# A helical minibinder on a Rap1a immunity protein domain

The surface covered by the binder ran across several helices and a loop of its target, a Rap1a immunity protein domain-containing protein from Sphingomonadales. Much of it was hydrophobic, with basic side chains along one edge. The binder, 68 residues long, laid its first helix across this surface, with a short loop leading into a second helix.

Target sequence: MLIAALLALPATAQAMTVAQFLAKVNGLKAKGIFAMGSPDIKLLTNEMKGVAADYRAEIESARAAGRVPHSCPPAKGQAKLGSKDILAEFEAIPLPQRGMSTKTAFYAMMKKRYPCR

Starting binder sequence: GLKELLKENKKTYQELILVKIFAVAFAYLNGDDDAEAEAEKVIKKLEKKAEKVAKKVLKEAKKEAKKQ

Structure prediction before any mutation:
Amino acid sequence: MLIAALLALPATAQAMTVAQFLAKVNGLKAKGIFAMGSPDIKLLTNEMKGVAADYRAEIESARAAGRVPHSCPPAKGQAKLGSKDILAEFEAIPLPQRGMSTKTAFYAMMKKRYPCR
Amino acid sequence: GLKELLKENKKTYQELILVKIFAVAFAYLNGDDDAEAEAEKVIKKLEKKAEKVAKKVLKEAKKEAKKQ
Repeated sequence: MLIAALLALPATAQAMTVAQFLAKVNGLKAKGIFAMGSPDIKLLTNEMKGVAADYRAEIESARAAGRVPHSCPPAKGQAKLGSKDILAEFEAIPLPQRGMSTKTAFYAMMKKRYPCR
Repeated sequence: GLKELLKENKKTYQELILVKIFAVAFAYLNGDDDAEAEAEKVIKKLEKKAEKVAKKVLKEAKKEAKKQ
């Protein structure tokens, strides 16, 4: 009942922002091997899993309906993205704009990199 | 040497952290039929690599301790 003391949106789950995501990644990288026991690994993994699953479902739903999808990701095995590339895209977001959710940032990255033609 | 192995260990664990976080996203981007299974396969392969590097560090550190 008192969950809202730190939140603008009581009783709702907070979306992770790019700023929060990057702060946790940087903290893990600083810990090196000792990061392996951190609950933040699972937290960040679940964040990216949820974002990627939502993205894929939206692309597939649009294609099944005959609609133009949000963006056009590469065919199986043709992606040229690695973990460092996604991290670099989030890090390229100017500091004042890092209040956006990781979902918003991920979708923007995909639209920029893989526009539908 | 031990110094080179410590550098490799640091790099390997930093890579493992990033791969753990992003592997499912990459599997979805690649259009894999079972993104979670492919992500787990990639993670396990890198975990084995990291474990091998960590074992080499330990072996070399024990060797250095015996010289003292």

All structures and outcomes here were computational predictions, untested by experiment. Each trial made one or two substitutions in the reference, meaning the best binder so far, and only improvements were carried forward.

## The first helix and the surface from target Leu28 to Lys49

Predicted affinity for the Ile17→Tyr variant went down. In the starting binder, Ile17 on the first helix nestled against target Leu28, Ala35 and Met36. Tyrosine kept only Ala35 of these and reached target Ile41 instead, suggesting that its long ring fitted this patch less well than a compact, branched side chain.

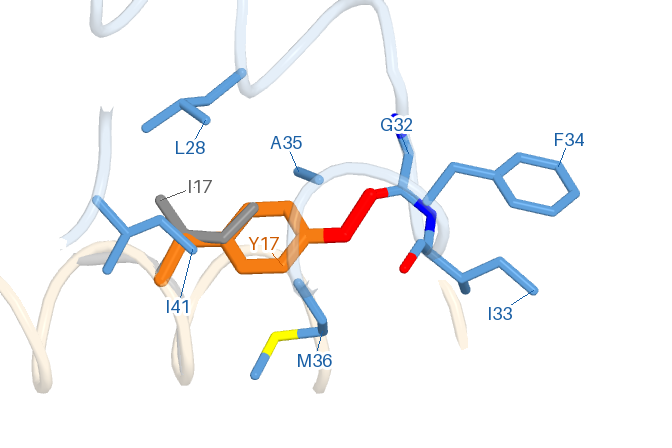
Ile17→Tyr, with the old side chain in gray, the new one in orange and target residues, including Leu28, Ala35, Met36 and Ile41, in blue. Dashes in these pictures mark polar contacts in a single prediction; the text follows the consensus of the predictions, so the two can differ.

The Lys20→Ser mutant was expected to bind less avidly than the reference. Both residues made a backbone hydrogen bond to target Thr45, but only lysine lay against target Ile41. Lysine has a long hydrocarbon stem beneath its charge, and serine was probably too short to replace it.

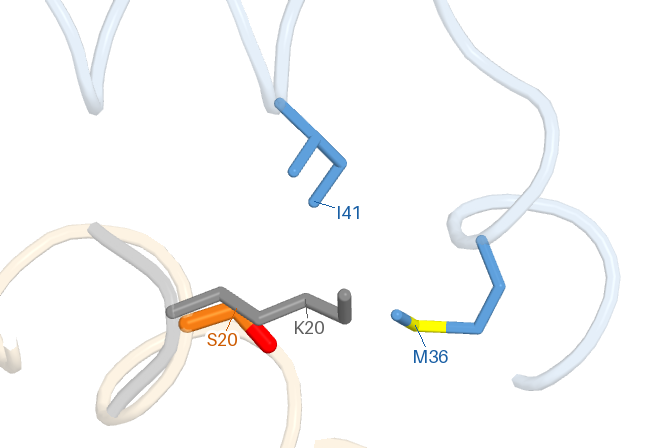
Lys20→Ser beside target Met36 and Ile41.

For Glu36→Asp, on the second helix, computed affinity stayed level with the reference. Aspartate, one carbon shorter, gave up glutamate's packing against target Lys49 but preserved their salt bridge, so the extra reach seemed dispensable.

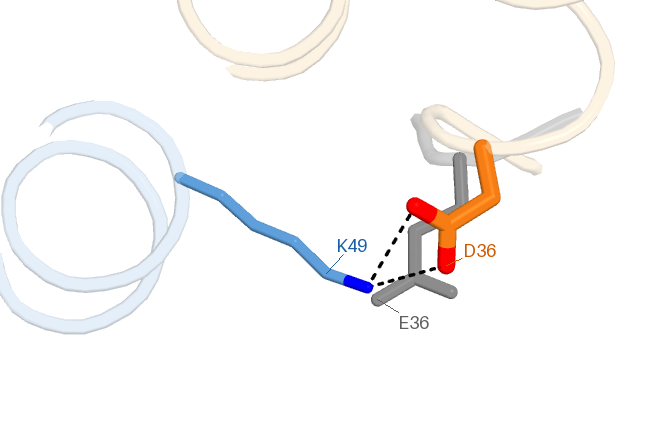
Glu36→Asp beside target Lys49.

The modelled grip of the Val24→Asp variant loosened. Either side chain rested against target Lys49 from the first helix, so the contacts alone did not explain the loss. Aspartate formed no salt bridge there and may have paid a price for partly burying its charge.

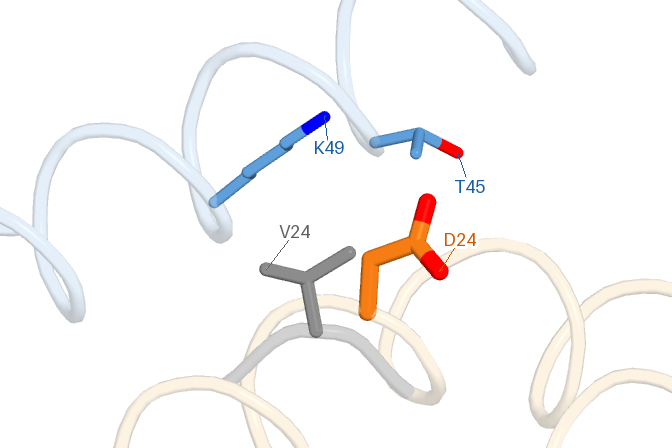
Val24→Asp with target Thr45 and Lys49.

## The hydrophobic center and the adjoining loops

Carrying Phe22→Ala and Phe26→Tyr together, the predicted complex appeared far less stable than the reference. On the first helix, Phe22 had contacted target Phe21, Met48, Ser83 and Ile86, while Phe26 had covered target Leu81, Gly82, Ser83 and Ile86. The variant could not be placed reliably on the target. Removing a ring from so hydrophobic a site was a plausible cause, but neither substitution was tested alone.

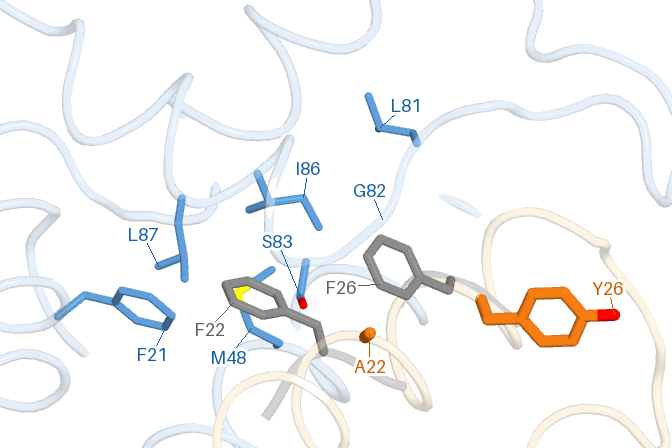
Phe22→Ala and Phe26→Tyr among target residues including Phe21, Met48, Leu81 and Ile86.

The prediction for Asn30→Arg placed it level with the reference. At the end of the first helix, asparagine only grazed target Lys76, Gly77 and Ala79, and arginine was similarly peripheral to target Arg56, Lys76 and Gly77. Apparently neither engaged closely enough to matter.

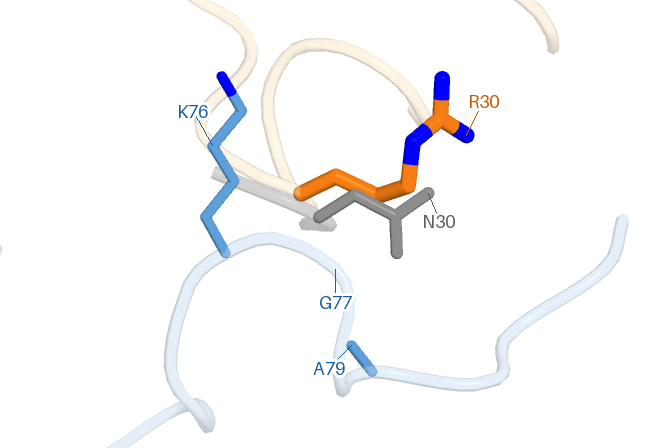
Asn30→Arg near target Lys76, Gly77 and Ala79.

With Phe26→Ile, predicted affinity went up, and this variant became the reference. Isoleucine retained target Gly82 and Ile86 while letting go of Leu81 and Ser83. A smaller hydrophobic side chain may have let the helix settle more comfortably, although no new contact accounted for the gain.

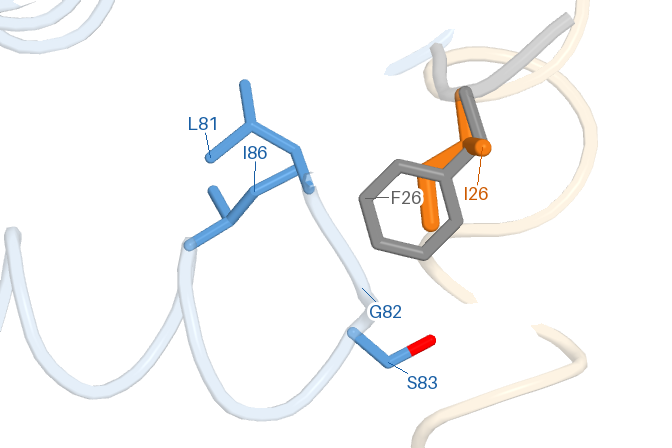
Phe26→Ile with target Leu81, Gly82, Ser83 and Ile86.

The Ala25→Thr mutant was expected to bind about as well as the new reference. On the first helix, alanine had touched target Met48; threonine hydrogen-bonded to that residue's backbone and met target Ala52 and Phe106. Meanwhile, binder Ile26 traded target Ile86 for Ser83. That shift, or the cost of burying a hydroxyl, may have offset the additions.

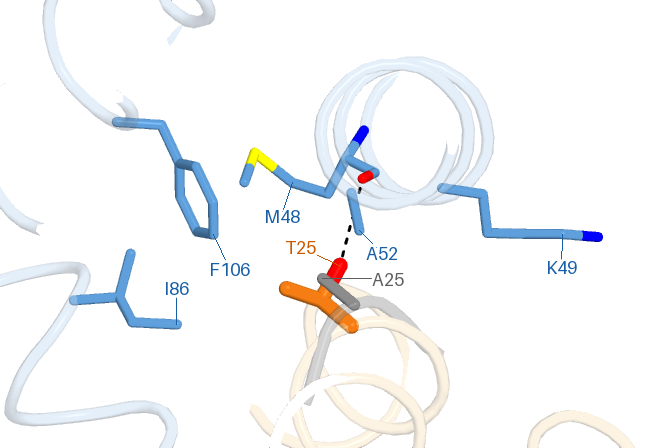
Ala25→Thr among target residues including Met48, Ala52, Ile86 and Phe106.

For Asp32→Ala, in the binder's loop, computed affinity held level. Aspartate had only brushed target Lys76, and alanine made no lasting contact, suggesting that the charge contributed little. Binder Asn30 gained contact with target Gly77 and a hydrogen bond to the backbone of target Ala79, without evident benefit. The reference kept Asp32.

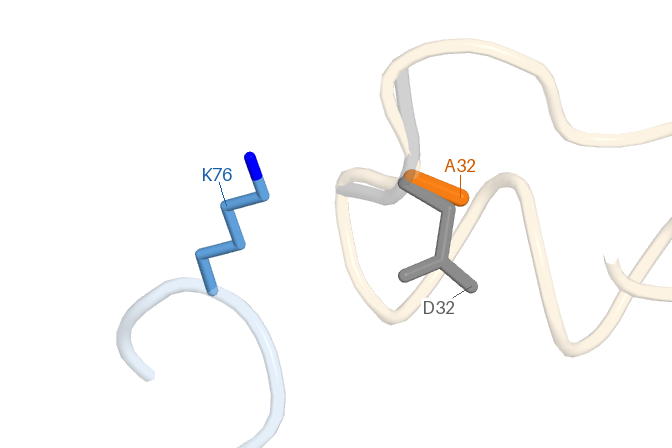
Asp32→Ala near target Lys76.

The modelled grip of the Gly31→Tyr variant neither tightened nor loosened. This loop glycine had skimmed target Arg56 and Lys76, and tyrosine skimmed only Lys76, apparently finding little surface for its ring. Binder Asn30 again gained hydrogen bonds to the target loop.

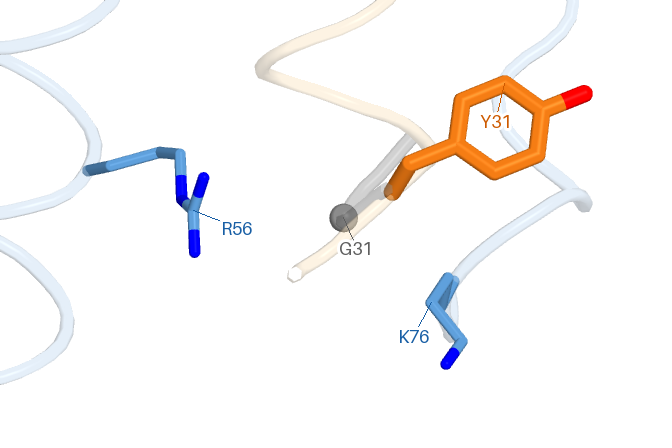
Gly31→Tyr near target Arg56 and Lys76.

With Ile26→Trp, the computed complex appeared less stable than the reference. Tryptophan kept target Gly82, leaned on target Leu81 and hydrogen-bonded to its backbone, but lost target Ile86. Since isoleucine had also outperformed phenylalanine, which did reach Ile86, aromatic bulk seemed the more consistent explanation.

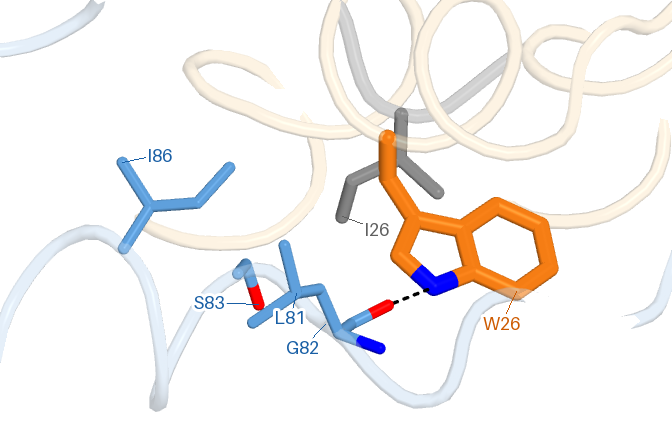
Ile26→Trp with target Leu81, Gly82, Ser83 and Ile86.

## The patch around target Ile33 and Met36

The prediction for Leu16→Glu put it below the reference. Both side chains lay against target Met36 from the first helix, but a carboxylate was probably a poor partner for nonpolar methionine. Binder Lys20 also lost its contact with target Ile41.

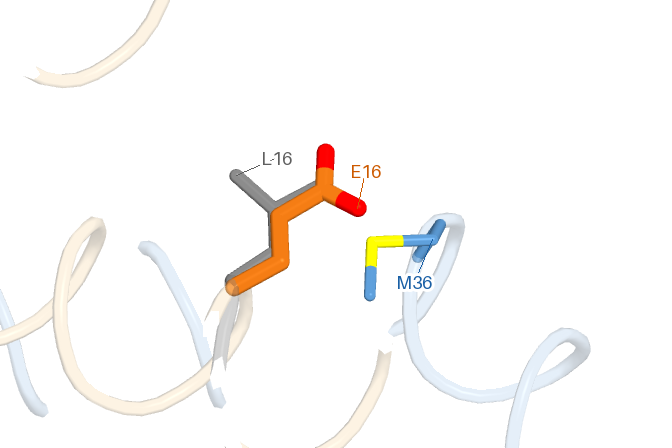
Leu16→Glu beside target Met36.

Predicted affinity for the Lys20→Ile variant dropped sharply. In this reference, lysine touched target Met36 and Ile41 and made its backbone hydrogen bond to target Thr45. Isoleucine kept only Met36, and binder Leu16 and Ile17 both lost their hold on that methionine. Like serine, isoleucine failed to reach Ile41, and its branching close to the backbone may also have disturbed the neighboring packing.

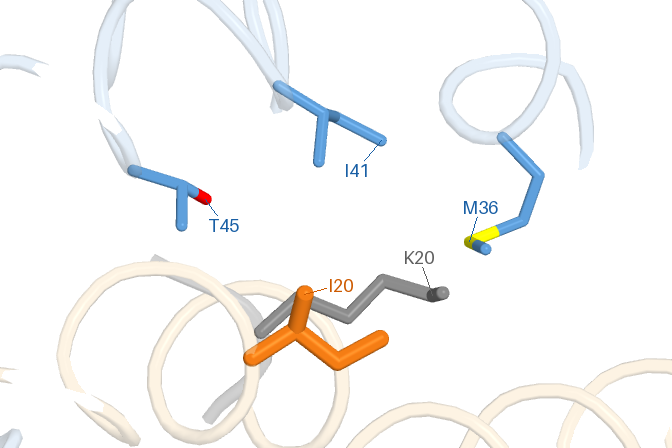
Lys20→Ile with target Met36, Ile41 and Thr45.

The Ala54→Leu mutant was expected to bind more avidly than the reference, and replaced it. Alanine, on the second helix, had made no consistent contact with the target. Leucine reached target Ile33, while binder Ile17 gained target Gly32. The longer side chain probably extended the hydrophobic interface at its edge.

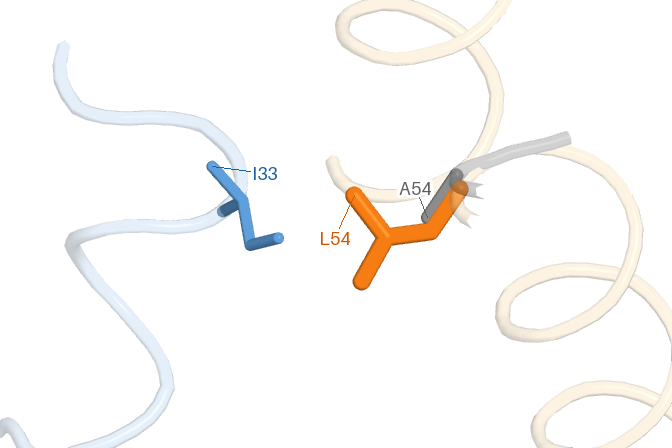
Ala54→Leu beside target Ile33.

## The binder's turn beside target Arg56

For Leu29→Val combined with Asp32→Ala, computed affinity rose, and both substitutions entered the reference. Near the end of the first helix, Leu29 had contacted target Tyr55, Phe106 and Met110. Valine exchanged Tyr55 for target Leu81, and the backbones of binder Tyr28 and Val29 gained hydrogen bonds to target Arg56. Binder Asn30 bonded to the backbones of target Gln78 and Ala79, while position 32 remained marginal to target Lys76. Because Asp32→Ala alone had been neutral in an earlier reference, valine was the likelier contributor, perhaps letting the turn sit closer, but a joint effect could not be excluded.

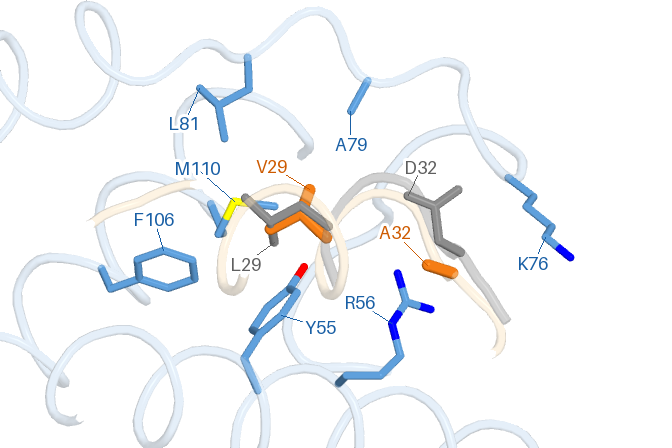
Leu29→Val and Asp32→Ala among target residues including Tyr55, Arg56, Lys76, Leu81, Phe106 and Met110.

The modelled grip of the Ala35→Pro variant was essentially unchanged. Alanine had stood clear of the target near the start of the second helix, where proline is often tolerated, and proline only just reached target Arg56. A backbone hydrogen bond to that arginine passed from binder Val29 to Ala32, and Val29 lost target Leu81. The reference kept Ala35.

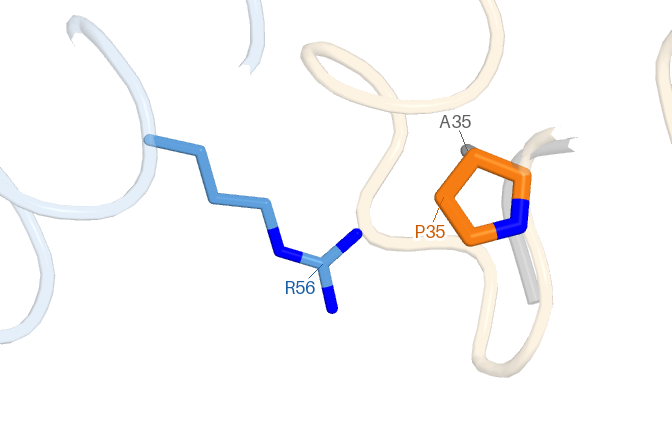
Ala35→Pro near target Arg56.

## The interface as a whole

The best design carried Phe26→Ile, Leu29→Val, Asp32→Ala and Ala54→Leu. It was predicted to bind far better than the starting binder, with a confidently modelled interface.

Final binder sequence: GLKELLKENKKTYQELILVKIFAVAIAYVNGADDAEAEAEKVIKKLEKKAEKVLKKVLKEAKKEAKKQ

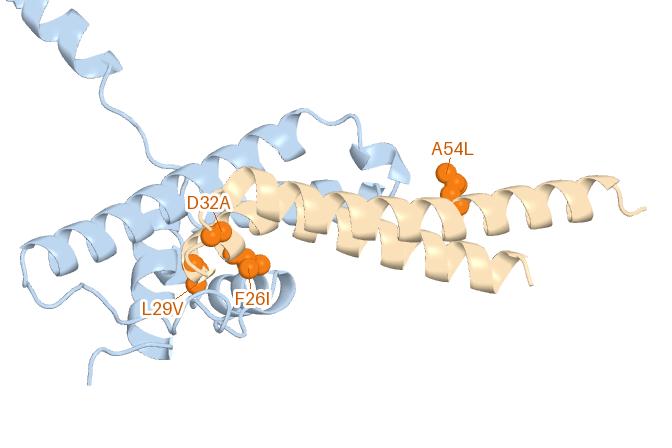
The whole final complex, with the target in pale blue, the binder in pale orange and side chains that differ from the start as orange spheres.

The predictions favored a largely hydrophobic face on the binder's first helix. Binder Tyr13, Leu16 and Ile17 gathered around target Met36, binder Ile21 and Phe22 met target Phe21, and binder Tyr28 lay against target Ala52, Ala53 and Arg56. Among the side chains compared, the preferred ones were long lysine at position 20, compact isoleucine at 17 and 26, valine at 29 alongside alanine at 32, and leucine at 54 to reach target Ile33. At the polar edge, binder Asn30 bonded to the target loop, and either acidic residue at 36 could pair with target Lys49.

The predictions disfavored acidic side chains at binder positions 16 and 24, bulky rings at 17 and 26, serine or isoleucine at 20, and the pairing of Ala22 with Tyr26. Single substitutions in and around the binder's loop changed little. Overall, a well-fitting hydrophobic side chain appeared to matter more than added bulk or an extra hydrogen bond.